Student: The target is a DUF3861 family protein from Gammaproteobacteria: MIPKIRKDKCYRVTIEEITPEQEVAQTLAFEFQDREDVFNIVNNLKQKSGLEPEVATRVGVALRLLGPVMMANRKHELFADFMPHFKTFMQNLKSKVKGK

The starting minibinder is: SSAEEQARIDLINFLRAFERFERVLERYVERVRAGEKPSSAELDQAFEDAYAAFDALSDEHARRYAYLFHDAQMRYVLAPSN

Modelled complex:
Amino acid sequence: MIPKIRKDKCYRVTIEEITPEQEVAQTLAFEFQDREDVFNIVNNLKQKSGLEPEVATRVGVALRLLGPVMMANRKHELFADFMPHFKTFMQNLKSKVKGK
Amino acid sequence: SSAEEQARIDLINFLRAFERFERVLERYVERVRAGEKPSSAELDQAFEDAYAAFDALSDEHARRYAYLFHDAQMRYVLAPSN
Repeated sequence: MIPKIRKDKCYRVTIEEITPEQEVAQTLAFEFQDREDVFNIVNNLKQKSGLEPEVATRVGVALRLLGPVMMANRKHELFADFMPHFKTFMQNLKSKVKGK
Repeated sequence: SSAEEQARIDLINFLRAFERFERVLERYVERVRAGEKPSSAELDQAFEDAYAAFDALSDEHARRYAYLFHDAQMRYVLAPSN
């Protein structure tokens, strides 16, 4: 029953701080694996969430980075009290997707 | 130990609830894409059952299945509807 035939996708995130002169001041980079197609999730949020496209992109990426971390550590003191609120956030997002 | 036995039971329960949720979600999406207006009641219940089963997992098993479960939650949230 465990879906072990799907391969995880590997992503690299690069964040560059850009000066007013359009030069790179600092770079942060890391990699993560995700079973889902992050690009499809972001595109679905752009189409269905009611958020402006740039906002939907930020939310979609943030959910893929933070969501699994919170679920994996749901009893950690940093996350435990937040988890019911995160569930509510996801339910609210679902309501928006359904056309509210 | 008793704790280890309970953790294995909870894992089995989660895998069964998760498999059921995936089947119910798949059928719901197929019906919507075919132009039907299925009730979401069975899907909503299957999700809640899977969520409760995930929450009951040991810390080790929750860490192991967290990305899988959150992927499924995202698919549930983004599922098409009529």

All structures and binding outcomes here come from computation, not experiment.

Do the binder mutations Asp55 to Ser, Arg63 to Gly and Leu68 to His together weaken binding?

Tutor: Yes, they are predicted to. Ser55 keeps a backbone hydrogen bond to target Arg74 but loses the salt bridge. Gly63 only grazes target Ala72, while His68 still rests against target Arg35. The lost charge pair or a helix loosened by glycine could be responsible.

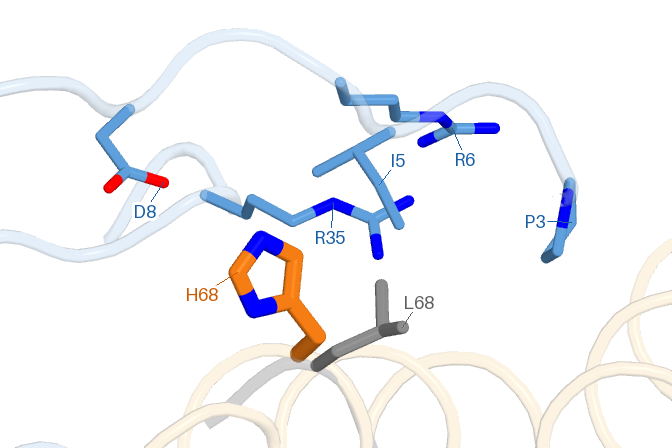
Leu68 to His is shown near target Arg35, with the old side chain gray, the new one orange and target residues blue. Dashes in these pictures mark polar contacts in a single prediction; only those that persist from model to model count as bonds in the text.

Student: Is the variant with Glu19 to Asp, His70 to Gln and Met74 to Leu an improvement?

Tutor: No, it is predicted to be on par, so the start remains the parent. Position 19 has no steady contact. Gln70 keeps the hydrogen bond to target Arg64 but leaves Phe86, and Leu74 retains target Ile41 and Met90 but leaves Leu63. Salt bridges to target Arg64 and Glu36 also disappear, without apparent net cost.

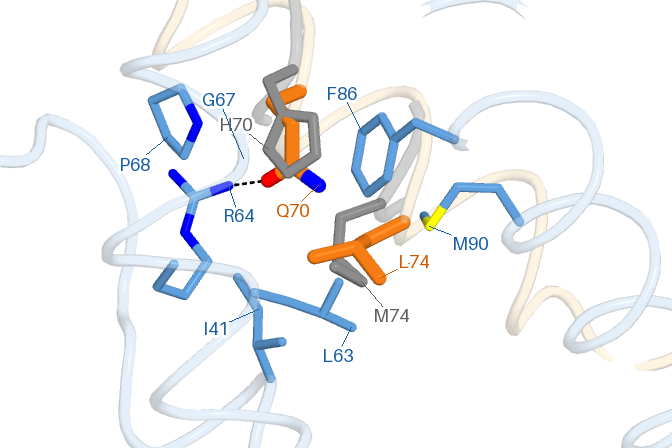
His70 to Gln and Met74 to Leu are shown with target Ile41, Arg64, Phe86 and Met90.

Student: After Ala66 to Tyr, does binding go down?

Tutor: Yes, predicted binding falls. Tyrosine adds target Pro68 to alanine's contacts with Met71 and Ala72, but binder Arg63, Met74 and Arg75 each lose some packing. The ring may be too bulky for this spot.

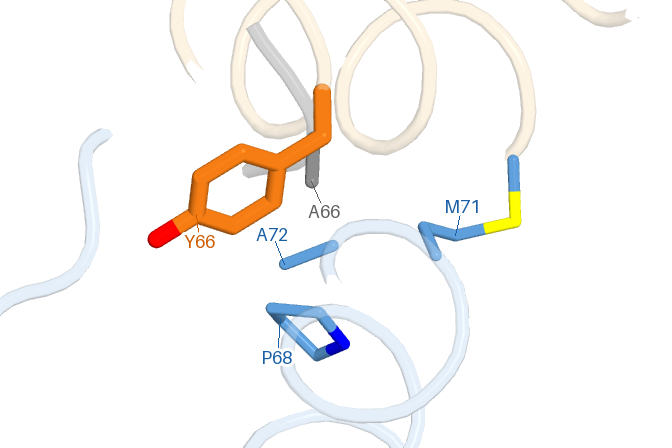
Ala66 to Tyr is shown with target Pro68, Met71 and Ala72.

Student: Briefly, Tyr65 to Gln and binding?

Tutor: No predicted effect, and the parent stays. Although position 65 lies in the third helix, neither side chain steadily engages the target, which probably explains the tolerance.

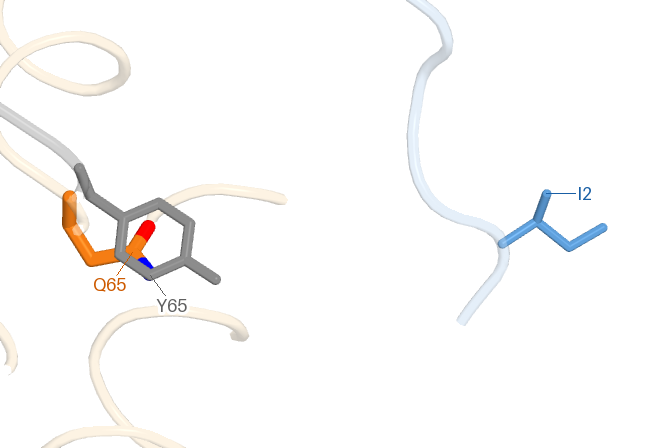
Tyr65 to Gln is shown with target Ile2.

Student: Do Tyr65 to Phe, Met74 to Lys and Ala79 to Glu weaken binding?

Tutor: Yes, in the prediction, and no reliable bound arrangement emerges. Of these positions, only 74 has steady contacts in the parent, with target Ile41, Leu63 and Met90. Putting a charge in that hydrophobic patch is the likeliest cause, though it is not isolated.

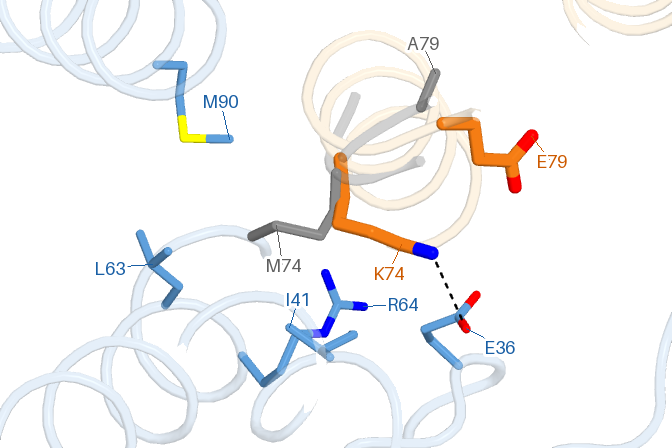
Met74 to Lys and Ala79 to Glu are shown with target Glu36, Ile41, Leu63 and Met90.

Student: Is Tyr76 to Glu an improvement over the parent?

Tutor: No, it is a predicted step backward. Glutamate gains salt bridges with target Lys94 and Lys98, but the backbone hydrogen bond to Lys94 goes, and binder His70 leaves target Met71. Charge pairs compete with water and may not repay those losses.

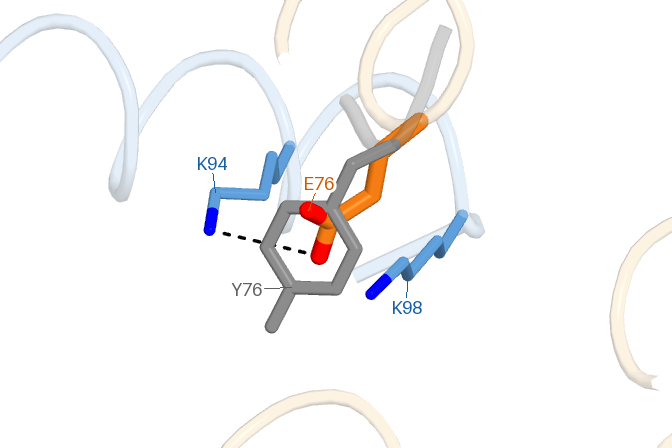
Tyr76 to Glu is shown with target Lys94 and Lys98.

Student: With Met74 to Leu alone, does binding drop?

Tutor: No, modelled binding stays level, and the parent keeps methionine. Leucine holds target Ile41 and Met90 while trading Leu63 for Arg64. Either hydrophobic side chain seems to serve.

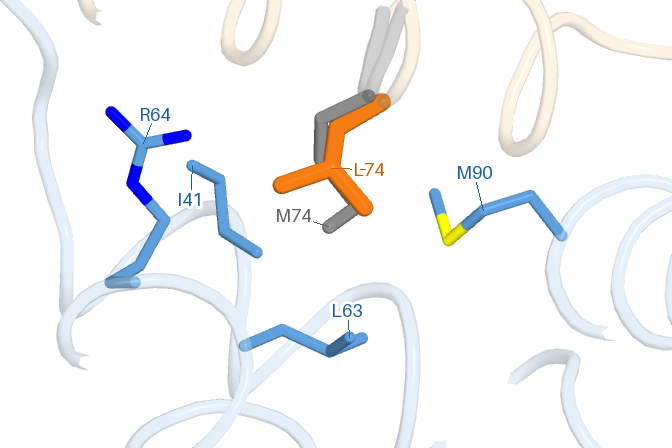
Met74 to Leu is shown with target Ile41, Leu63, Arg64 and Met90.

Student: What do Arg63 to Pro, Leu68 to Asp and His70 to Gln do to binding?

Tutor: They improve predicted binding, and this variant becomes the parent. Where leucine simply lay against target Arg35, Asp68 adds a salt bridge. Pro63 hardly reaches target Ala72, and Gln70 again keeps the bond to target Arg64 while leaving Phe86. The new charge pair is a plausible contributor, but cannot take sole credit.

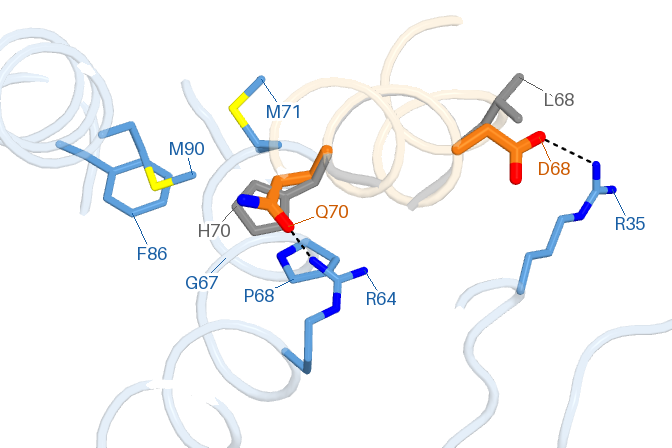
His70 to Gln and Leu68 to Asp are shown with target Arg35, Arg64 and Phe86.

Student: Do Glu48 to His, Pro63 to Leu and Asp71 to Lys weaken binding?

Tutor: Yes, predicted binding is far weaker, and the binder's placement becomes uncertain. In the parent, Glu48 pairs with target Lys87 and Asp71 with target Arg64. Removing both acids and placing lysine near that arginine could explain the loss.

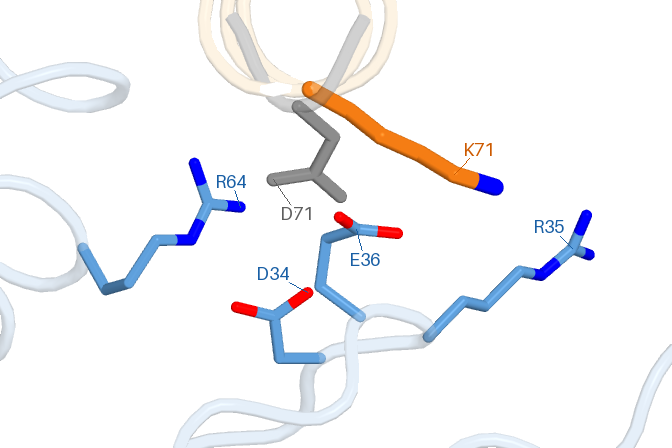
Asp71 to Lys is shown with target Asp34, Arg35, Glu36 and Arg64.

Student: Is the variant with Ala62 to Ser, Asp68 to Ser and Val77 to Leu an improvement?

Tutor: No, it is a large predicted step backward. Ser62 gains a hydrogen bond to target Arg74, but Ser68 exchanges the salt bridge with target Arg35 for a hydrogen bond. Leu77 meets target Met90, Leu93 and Lys94 as valine does, while binder Met74 loses Met90. Lost charge, crowding or both may be at work.

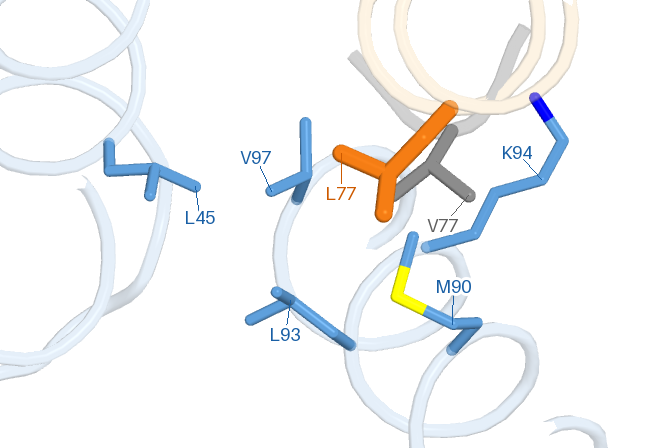
Val77 to Leu is shown with target Met90, Leu93 and Lys94.

Student: After Tyr67 to Gln, does binding go down?

Tutor: No, computed binding stays level, so the parent is unchanged. Glutamine still lies against target Pro68 and adds a hydrogen bond to Asp34. However, binder Gln70 loses its bond to target Arg64 and its contact with Met71, and binder Gln73 leaves target Met90. Gains and losses may cancel.

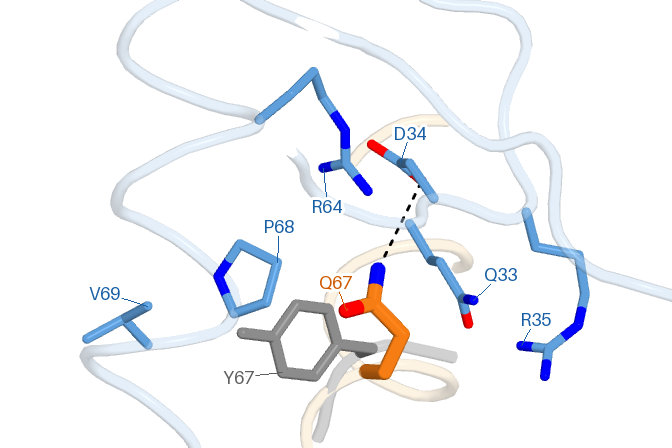
Tyr67 to Gln is shown with target Asp34, Arg64 and Pro68.

Student: Briefly, Leu15 to Phe and binding?

Tutor: No effect is predicted, and leucine stays. This first-helix residue only brushes target Met1, and the larger ring finds no lasting contact.

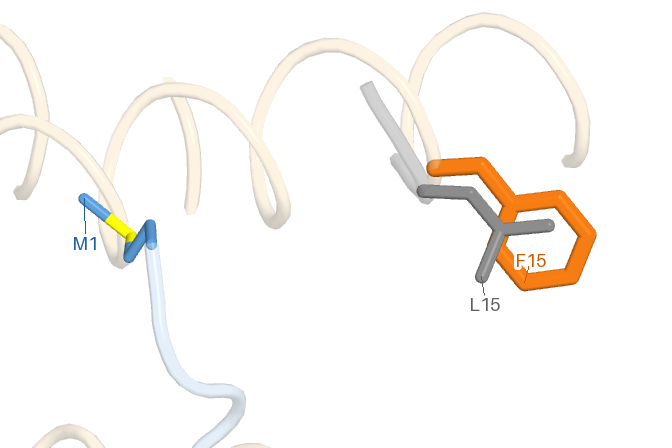
Leu15 to Phe is shown with target Met1.

Student: Do Phe47 to Gln, Ala56 to Gly and Leu57 to Ile weaken binding?

Tutor: Yes, they are expected to. Positions 47 and 56 lose faint contacts with target Lys87 and Arg74, respectively, while Ile57 preserves the loop's backbone hydrogen bond to Arg74. These small changes explain little. The binder's helices may shift, since Gln70 also loses its bond to target Arg64.

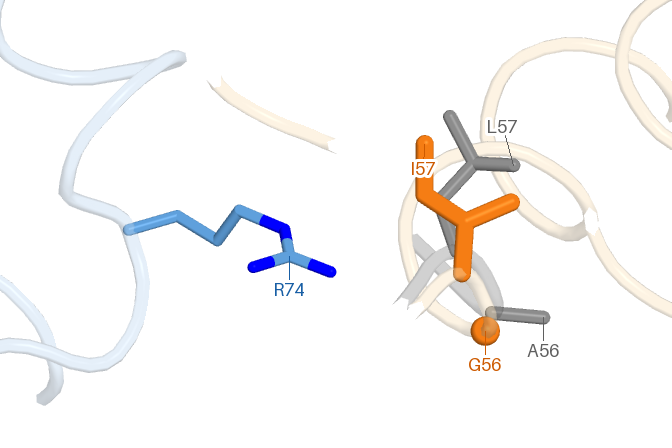
Leu57 to Ile and Ala56 to Gly are shown with target Arg74.

Student: Is Asp71 to Gly an improvement over the parent?

Tutor: Yes, it is a predicted improvement and is carried forward. Aspartate forms a salt bridge with target Arg64 and a hydrogen bond to the Arg35 backbone, but sits close to the target's acidic Asp34 and Glu36. Glycine gives up those bonds and only skims the surface. Relief from repulsion may outweigh the loss.

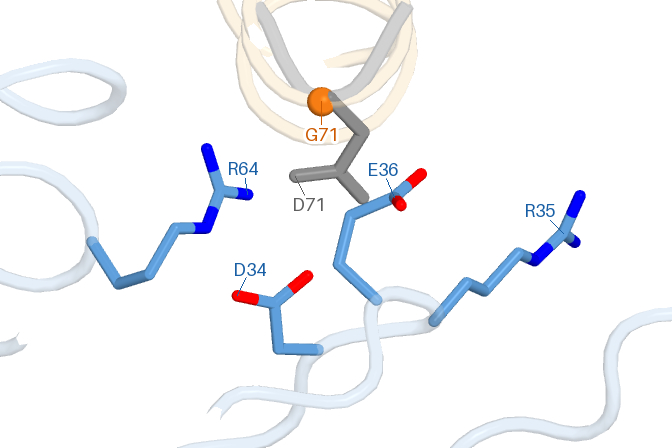
Asp71 to Gly is shown with target Asp34, Arg35, Glu36 and Arg64.

Student: On this parent, does Tyr67 to Gln lower binding?

Tutor: No, predicted binding goes up, making this the new parent. Gln67 again keeps target Pro68 and hydrogen bonds to Asp34, but now also nestles against Asp34 and makes a backbone hydrogen bond to Arg64. The same mutation is neutral alongside binder Asp71, so removing that acid may let glutamine settle better.

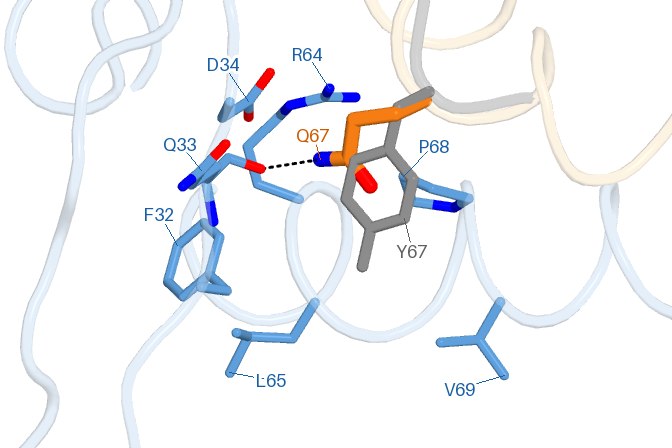
Tyr67 to Gln is shown with target Asp34, Arg64 and Pro68.

Student: Briefly, Tyr51 to Gln and binding?

Tutor: It impairs predicted binding, so tyrosine stays. The ring, on the second helix, lies against target Lys87, which glutamine scarcely reaches. Binder Glu48 also loses its salt bridge to that lysine, and Phe54 and Asp55 lose contacts with target Arg74. The ring may brace this whole stretch.

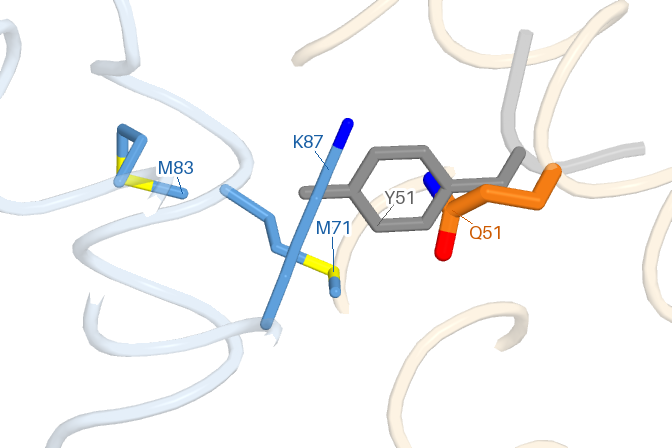
Tyr51 to Gln is shown with target Met71, Met83 and Lys87.

Student: Which variant is best overall?

Tutor: The one combining Arg63 to Pro, Tyr67 to Gln, Leu68 to Asp, His70 to Gln and Asp71 to Gly. It is predicted to bind far better than the start, with a confidently modelled interface: SSAEEQARIDLINFLRAFERFERVLERYVERVRAGEKPSSAELDQAFEDAYAAFDALSDEHAPRYAQDFQGAQMRYVLAPSN

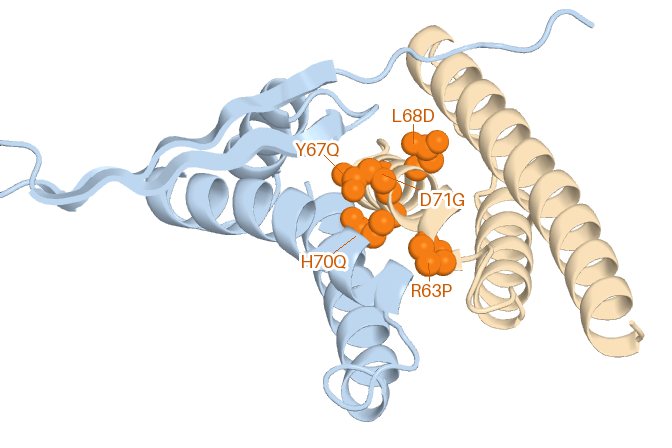
The final complex shows the target in pale blue, the binder in pale orange and the mutated side chains as orange spheres.

Student: What does this target want from a binder?

Tutor: The predictions favor a third helix that lays hydrophobic residues across target Ile41, Leu45, Met90 and Leu93: methionine or leucine at 74, with Val77 and Leu78. They favor small Ala66 against target Met71 and Ala72, Gln67 facing target Asp34, Asp68 facing target Arg35, and glutamine or histidine at 70 beside target Arg64. On the second helix, they support keeping Glu48 and aromatic Tyr51 at target Lys87, and Phe54 and Asp55 at target Arg74.

They disfavor a bulky ring at 66 and glutamate at 76, and less certainly lysine at 71 or 74. At 71 they prefer glycine to aspartate, suggesting that a salt bridge may not be worth keeping when it places an acid beside the target's own acids.